Side-chain swaps in an antibody Fv designed against a Dictyobacter hydrolase-domain protein

The starting design was an antibody Fv that sat against the strands and adjoining loops of a 3-keto-disaccharide hydrolase domain-containing protein from Dictyobacter. All structures and binding changes described here were computed, and none was measured.

Target sequence, possibly one domain of the protein: MIANQTVISNWHIQEDALVQTEISAGEHRILNSSALAHFEFSTTMRIRQGSEETMRAFGILTQYTEHDELQVCLLKQHEHWGLAVETIGISPVVNHVLSLPASFDPTSWHTLLLVQQPEQTTIYLDGTEMLSINDPARPAQSGLLTINTAAEFTTIRQQNINV

Starting design: VH: EVQLVESGGGLVQPGGSLRLSCAASGFTVYNDWIHWVRQAPGKGLEWVASIITVLDATYYADSVKGRFTISADTSKNTAYLQMNSLRAEDTAVYYCARDKFRIRTYGYLDYWGQGTLVTVSS VL: DIQMTQSPSSLSASVGDRVTITCRASQSISNYLAWYQQKPGKAPKLLIYSASTLQSGVPSRFSGSRSGTDFTLTISSLQPEDFATYYCQQGYSSTYTFGQGTKVEIK

Binder residues are marked HC (heavy chain) or LC (light chain) and numbered sequentially along each chain; unmarked residues belong to the target. CDR-H3 lay across the strands, reaching from Val97 over Cys73 and Ala84 to Glu27. CDR-H1 and CDR-H2 met the target around His80 and Val97, while the light chain faced loop residues Glu52 to Thr54 and His78. Each trial modified the best design so far, called the baseline, and was compared with it.

The first trial, LC Tyr96Trp, replaced a CDR-L3 residue that only grazed His78. With this swap applied, binding was predicted to persist essentially unchanged. The tryptophan found no steady contact, so its larger ring apparently added nothing, and the swap was not kept.

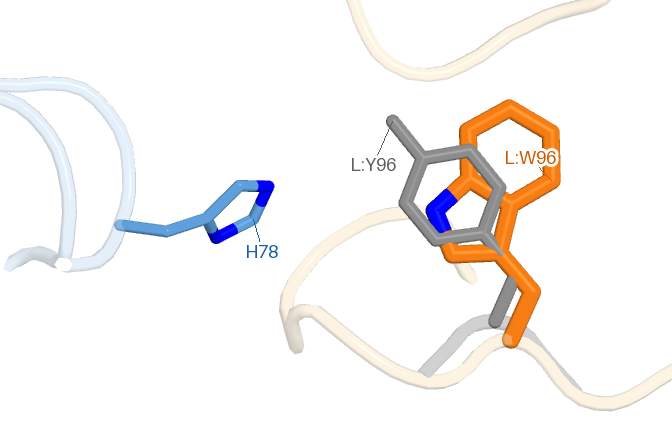
LC Tyr96Trp beside target His78, with the old side chain in gray, the new one in orange and target residues in blue. The close-ups each come from a single predicted structure, whose polar contacts are dashed; the description keeps to bonds found in a majority of the models.

LC Ser93Thr altered another CDR-L3 residue at the fringe of His78. The variant was predicted to bind about as well as the baseline, which stayed in place. Threonine's contact was just as faint, suggesting that its extra methyl group had little to rest against.

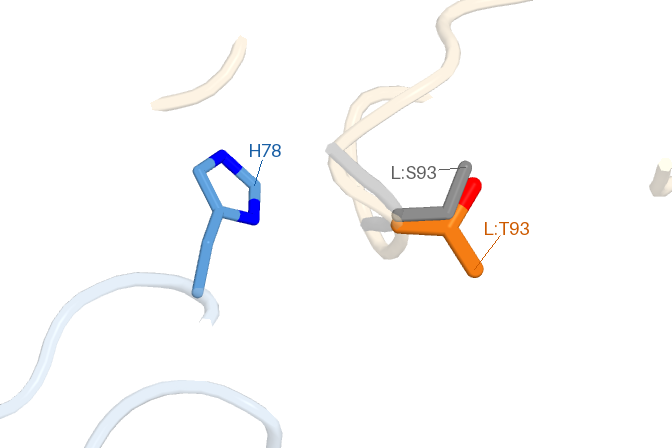
LC Ser93Thr with target His78.

HC Ile103Arg changed a CDR-H3 residue that rested on Cys73, Ala84 and Glu86 and hydrogen-bonded to Glu86 through its backbone. With arginine installed, the design was modelled as an inferior binder and was set aside. The arginine merely brushed Gln77, and hydrogen bonds from HC Arg104 to Gln71 and from LC Ser30 to Glu53 disappeared. A long, charged side chain probably fitted this largely nonpolar patch poorly, despite the nearby glutamate.

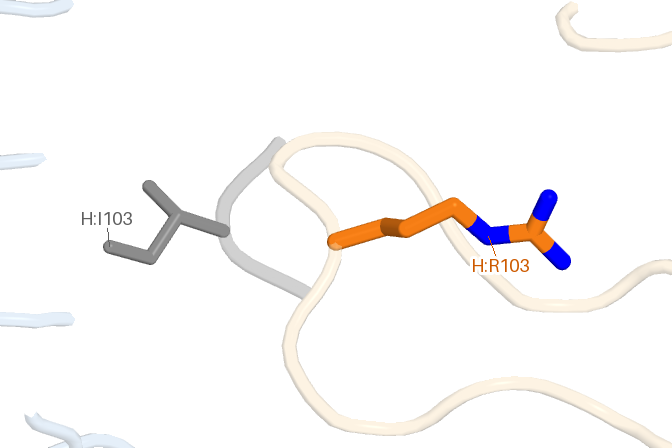
HC Ile103Arg, with the old binder laid onto the new pose and no target residue near enough to be drawn.

Its neighbour, which lightly touched Leu75, Gln77, Glu86 and Asn95, was changed by HC Arg102Gln. After this swap, the computed affinity was about the same, and the baseline stood. Glutamine skimmed the same residues, while LC Tyr32 gained a hydrogen bond to Glu53 and HC Val54 left Leu98. The positive charge seemed to contribute little in this setting.

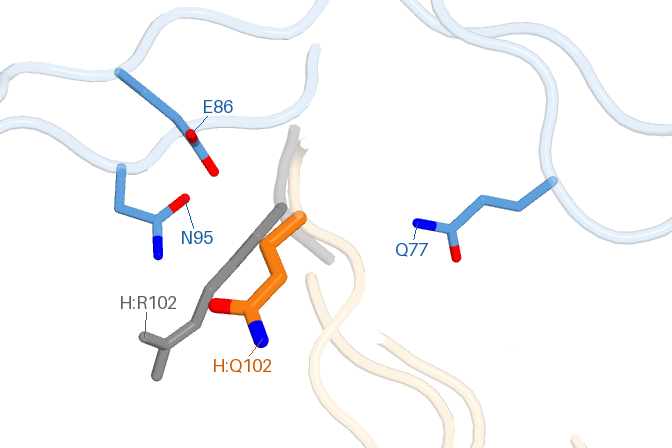
HC Arg102Gln with target Gln77, Glu86 and Asn95.

LC Tyr92Thr replaced a CDR-L3 tyrosine that lay against Thr54, hydrogen-bonded to the backbone of Glu52, and used its own backbone to bond with Thr54 and His78. Relative to the baseline, predicted affinity was far lower, and the swap was dropped. Threonine made only glancing contact with Glu53, Thr54 and His78, and HC Arg104 came away from Ile147. New light-chain hydrogen bonds to Asn148 and His78 did not compensate. The large ring probably helped to seat the loop where its backbone could bond to the target.

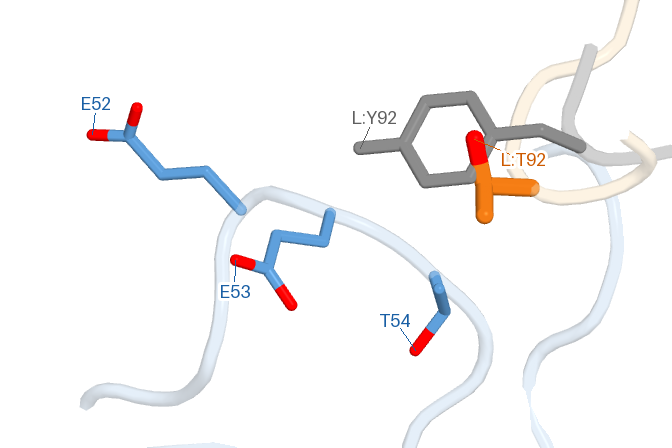
LC Tyr92Thr with target Glu52, Glu53 and Thr54.

HC Tyr106Phe removed the hydroxyl from a CDR-H3 residue that hydrogen-bonded to Thr54 and nestled against Met55, Gln77 and His78. With this swap applied, binding was expected to strengthen, and the variant became the baseline. Phenylalanine lay against all of these residues, including Thr54. HC Arg102 gained a salt bridge to Glu86 and LC Tyr96 a hydrogen bond to His78, although LC Ser30 lost its bond to Glu53. Burying a hydroxyl means stripping away its water, a cost that the bond to Thr54 may not have repaid.

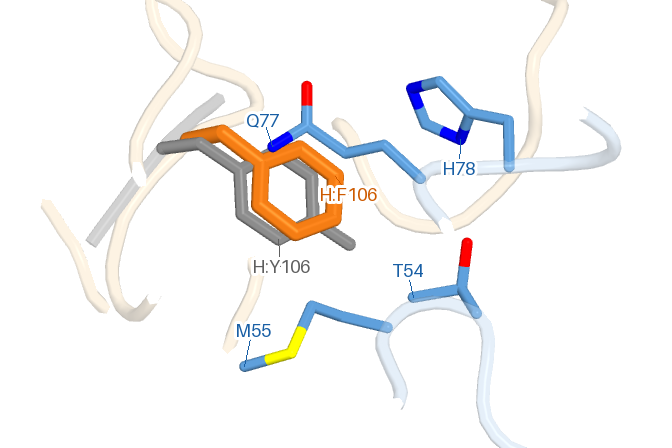
HC Tyr106Phe with target Thr54, Met55, Gln77 and His78.

In CDR-H2, HC Leu55Pro replaced a leucine that leaned on His80. The variant was predicted to bind far worse and was discarded. Proline still met His80, and LC Ser30 regained its bond to Glu53, but HC Val54 lost its hold on Val97. These small shifts hardly explained so large a drop; proline's constrained backbone may have strained the loop.

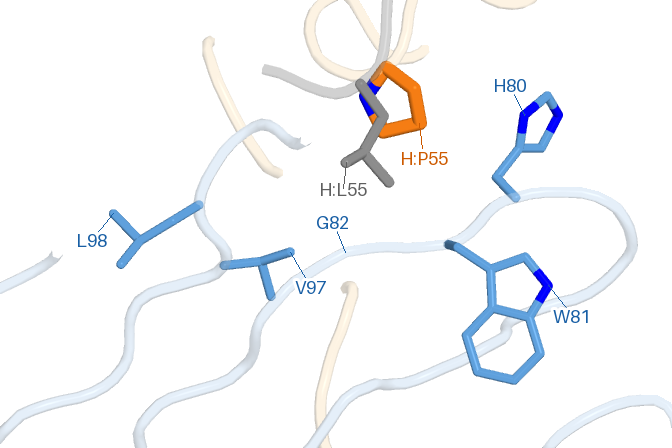
HC Leu55Pro with target His80, Trp81, Gly82, Val97 and Leu98.

The next trial combined HC Ala57Tyr, HC Arg102Leu and LC Tyr92Phe. In the baseline, the CDR-H2 alanine touched His80, the arginine paired with Glu86 and made a backbone hydrogen bond to Gln77, and the tyrosine lay on Thr54 with backbone bonds to Thr54 and His78. With all three installed, the design was modelled as an inferior binder, and none was kept. HC Tyr57 still touched His80, and LC Phe92 preserved its predecessor's contacts while adding Glu53. HC Leu102 kept the backbone bond but traded the salt bridge for packing against Glu86 and Asn95. Elsewhere, HC Ile103 reached Leu75, whereas HC Trp33 lost His78 and HC Val54 lost Leu98 and Ser99. The losses plausibly outweighed the gains, but no single swap could be blamed.

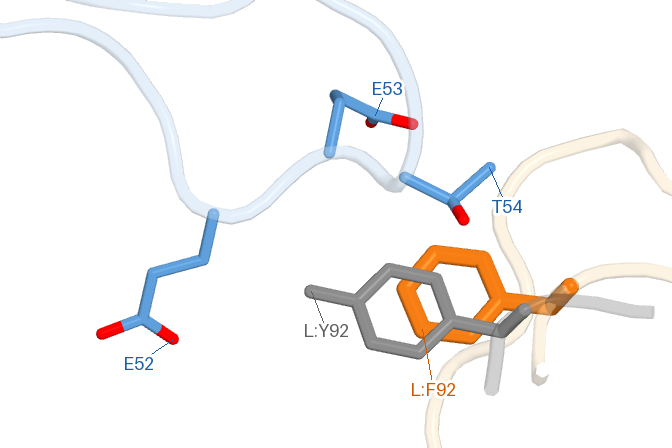
LC Tyr92Phe with target Glu52, Glu53 and Thr54.

LC Ser93Lys returned to the serine on the edge of His78. After the swap, predicted affinity was about the same, so the baseline was retained. Lysine likewise scarcely met His78, and its charge apparently found no partner.

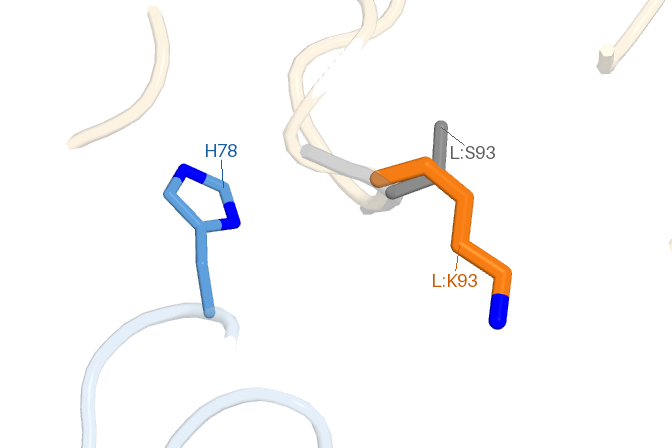
LC Ser93Lys with target His78.

HC Arg104Thr shortened a CDR-H3 residue that formed a salt bridge with Glu27, hydrogen-bonded to Gln71 and lay against Ile147, albeit near the like charge of Arg29. Against the baseline, computed affinity was lower, and the arginine stayed. Threonine only skirted Met55, Gln71, Glu86 and Ile147. Arginine's reach and charge pairing were probably worth more than any repulsion from Arg29 cost.

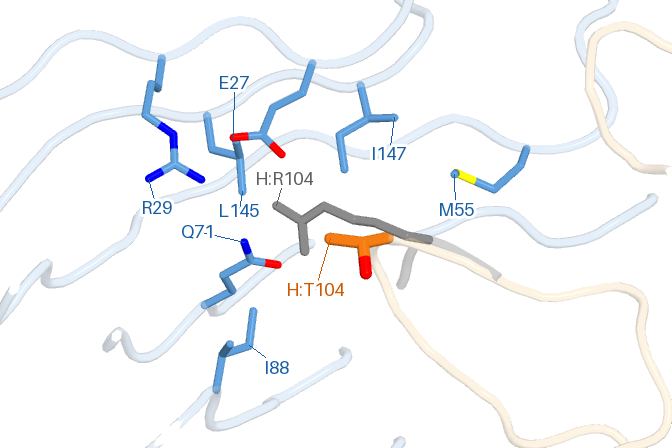
HC Arg104Thr with target residues including Glu27, Arg29, Gln71 and Ile147.

LC Ser93Leu placed a hydrophobic side chain where serine grazed His78. With this swap applied, binding was predicted to weaken, and it was not carried forward. Leucine's contact with His78 remained marginal, and the salt bridge between HC Arg102 and Glu86 was lost. The local contacts did not explain the result, although the tolerance of threonine and lysine hinted that this position suited polar side chains.

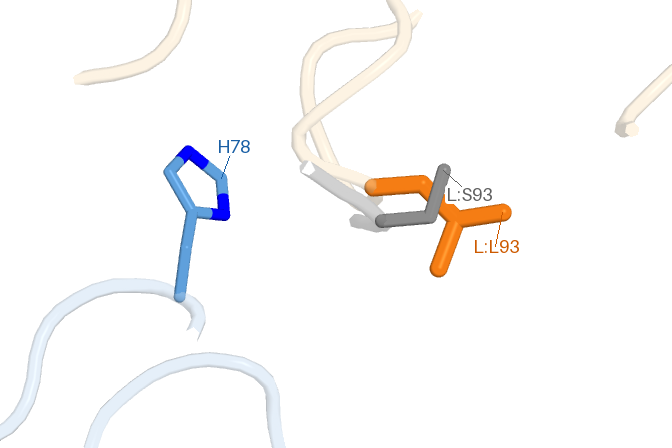
LC Ser93Leu with target His78.

HC Asn31Gln, HC Leu55Phe and HC Phe106Leu were then made together. The CDR-H1 asparagine had hydrogen-bonded to the backbone of Val97, the leucine had rested on His80, and the phenylalanine had sat among Thr54, Met55, Gln77 and His78. This variant was predicted to bind better, and all three swaps entered the baseline. HC Gln31 hydrogen-bonded to both the backbone and side chain of Asn95 and lay along His96 and Val97. HC Phe55 spread over His80, Trp81, Gly82, Val97 and Ser99, while HC Leu106 kept the same partners as before. Elsewhere, HC Phe101 reached Ala84, HC Arg104 reached Ile88 and LC Tyr32 reached Met55. HC Val54 no longer packed against Ser99, nor HC Tyr59 against His80, and HC Arg104 lost its hydrogen bond to Gln71. Wider coverage by the longer amide and the aromatic ring was a plausible explanation, though no swap was tested alone.

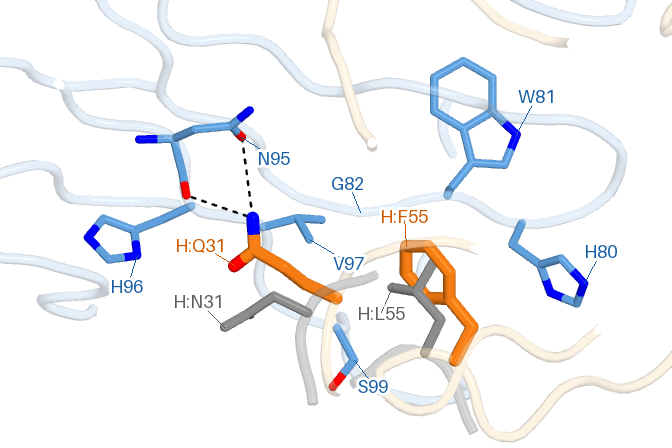
HC Leu55Phe and HC Asn31Gln with target His80, Trp81, Gly82, Asn95, His96, Val97 and Ser99.

Another trial joined HC Arg102Ser, HC Leu106Phe and LC Ser94Pro. The arginine now held only its backbone bond to Gln77, the leucine contacted Thr54, Met55, Gln77 and His78, and the CDR-L3 serine touched His78. With these installed, the design was expected to be an inferior binder, and the baseline held. Each new residue kept those contacts, and HC Ser102 added a hydrogen bond to Glu86. However, HC Phe55 lost Ser99, and HC Phe101 lost both Ala84 and a backbone bond to Asn95. CDR-H3 may have settled less snugly, but the swap responsible could not be identified.

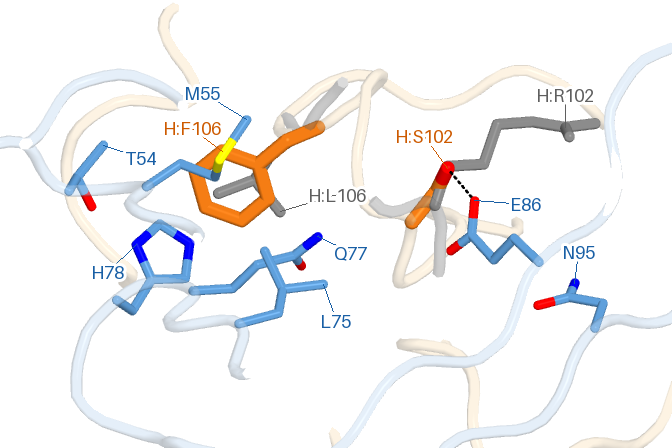
HC Leu106Phe and HC Arg102Ser with target Thr54, Met55, Leu75, Gln77, His78, Glu86 and Asn95.

HC Ile103Ser, LC Tyr32Leu and LC Tyr92His were also tried together. The isoleucine covered Gln71, Cys73, Leu75, Ala84 and Glu86, with a backbone bond to Glu86. LC Tyr32, in CDR-L1, hydrogen-bonded to Glu53 and Asn148 and lay against Thr54 and Met55, while LC Tyr92 engaged Glu52, Thr54 and His78 as it had at the start. Compared with the baseline, predicted affinity was far lower, and the swaps were rejected. HC Ser103 made only a hydrogen bond to Glu86, LC Leu32 hardly reached Thr54, and LC His92 kept just the backbone bonds to Thr54 and His78. HC Phe55 and HC Phe101 suffered the same losses as in the preceding trial, although HC Val54 regained Ser99. Losing packing on both the strands and the loops probably caused the drop, but each swap's share remained unknown.

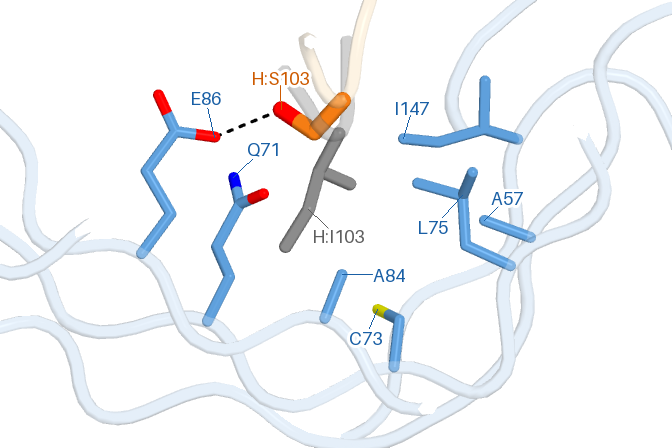
HC Ile103Ser with target residues including Gln71, Cys73, Leu75, Ala84 and Glu86.

The best design overall therefore carried HC Asn31Gln, HC Leu55Phe and HC Tyr106Leu, the last reached by way of phenylalanine, with the light chain unchanged. It was predicted to bind far better than the starting design, and its interface was modelled with confidence.

Final design: VH: EVQLVESGGGLVQPGGSLRLSCAASGFTVYQDWIHWVRQAPGKGLEWVASIITVFDATYYADSVKGRFTISADTSKNTAYLQMNSLRAEDTAVYYCARDKFRIRTLGYLDYWGQGTLVTVSS VL: DIQMTQSPSSLSASVGDRVTITCRASQSISNYLAWYQQKPGKAPKLLIYSASTLQSGVPSRFSGSRSGTDFTLTISSLQPEDFATYYCQQGYSSTYTFGQGTKVEIK

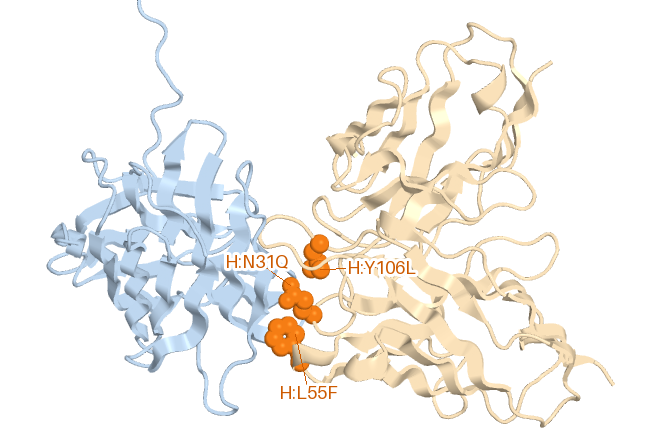
The whole final complex, with the target in pale blue, the binder in pale orange and side chains that differ from the start as orange spheres.

Taken together, the predictions favored broad nonpolar packing bordered by well-placed polar contacts. In CDR-H3, this meant a hydrophobic residue such as HC Ile103 over Cys73 and Ala84, the long, positive HC Arg104 reaching Glu27, and leucine or phenylalanine at HC position 106 beside Met55. On the light chain, they favored the large aromatic HC-facing partner of the Thr54 loop, LC Tyr92, with its backbone bonded to Thr54 and His78. An aromatic HC Phe55 between His80 and Val97 and a hydrogen-bonding HC Gln31 beside Asn95 were favored as a set with HC Leu106. The swaps tried at LC positions 93 and 96 offered no predicted gain. The predictions argued against proline at HC position 55, arginine at HC position 103, leucine at LC position 93, and short side chains in place of HC Arg104 or LC Tyr92.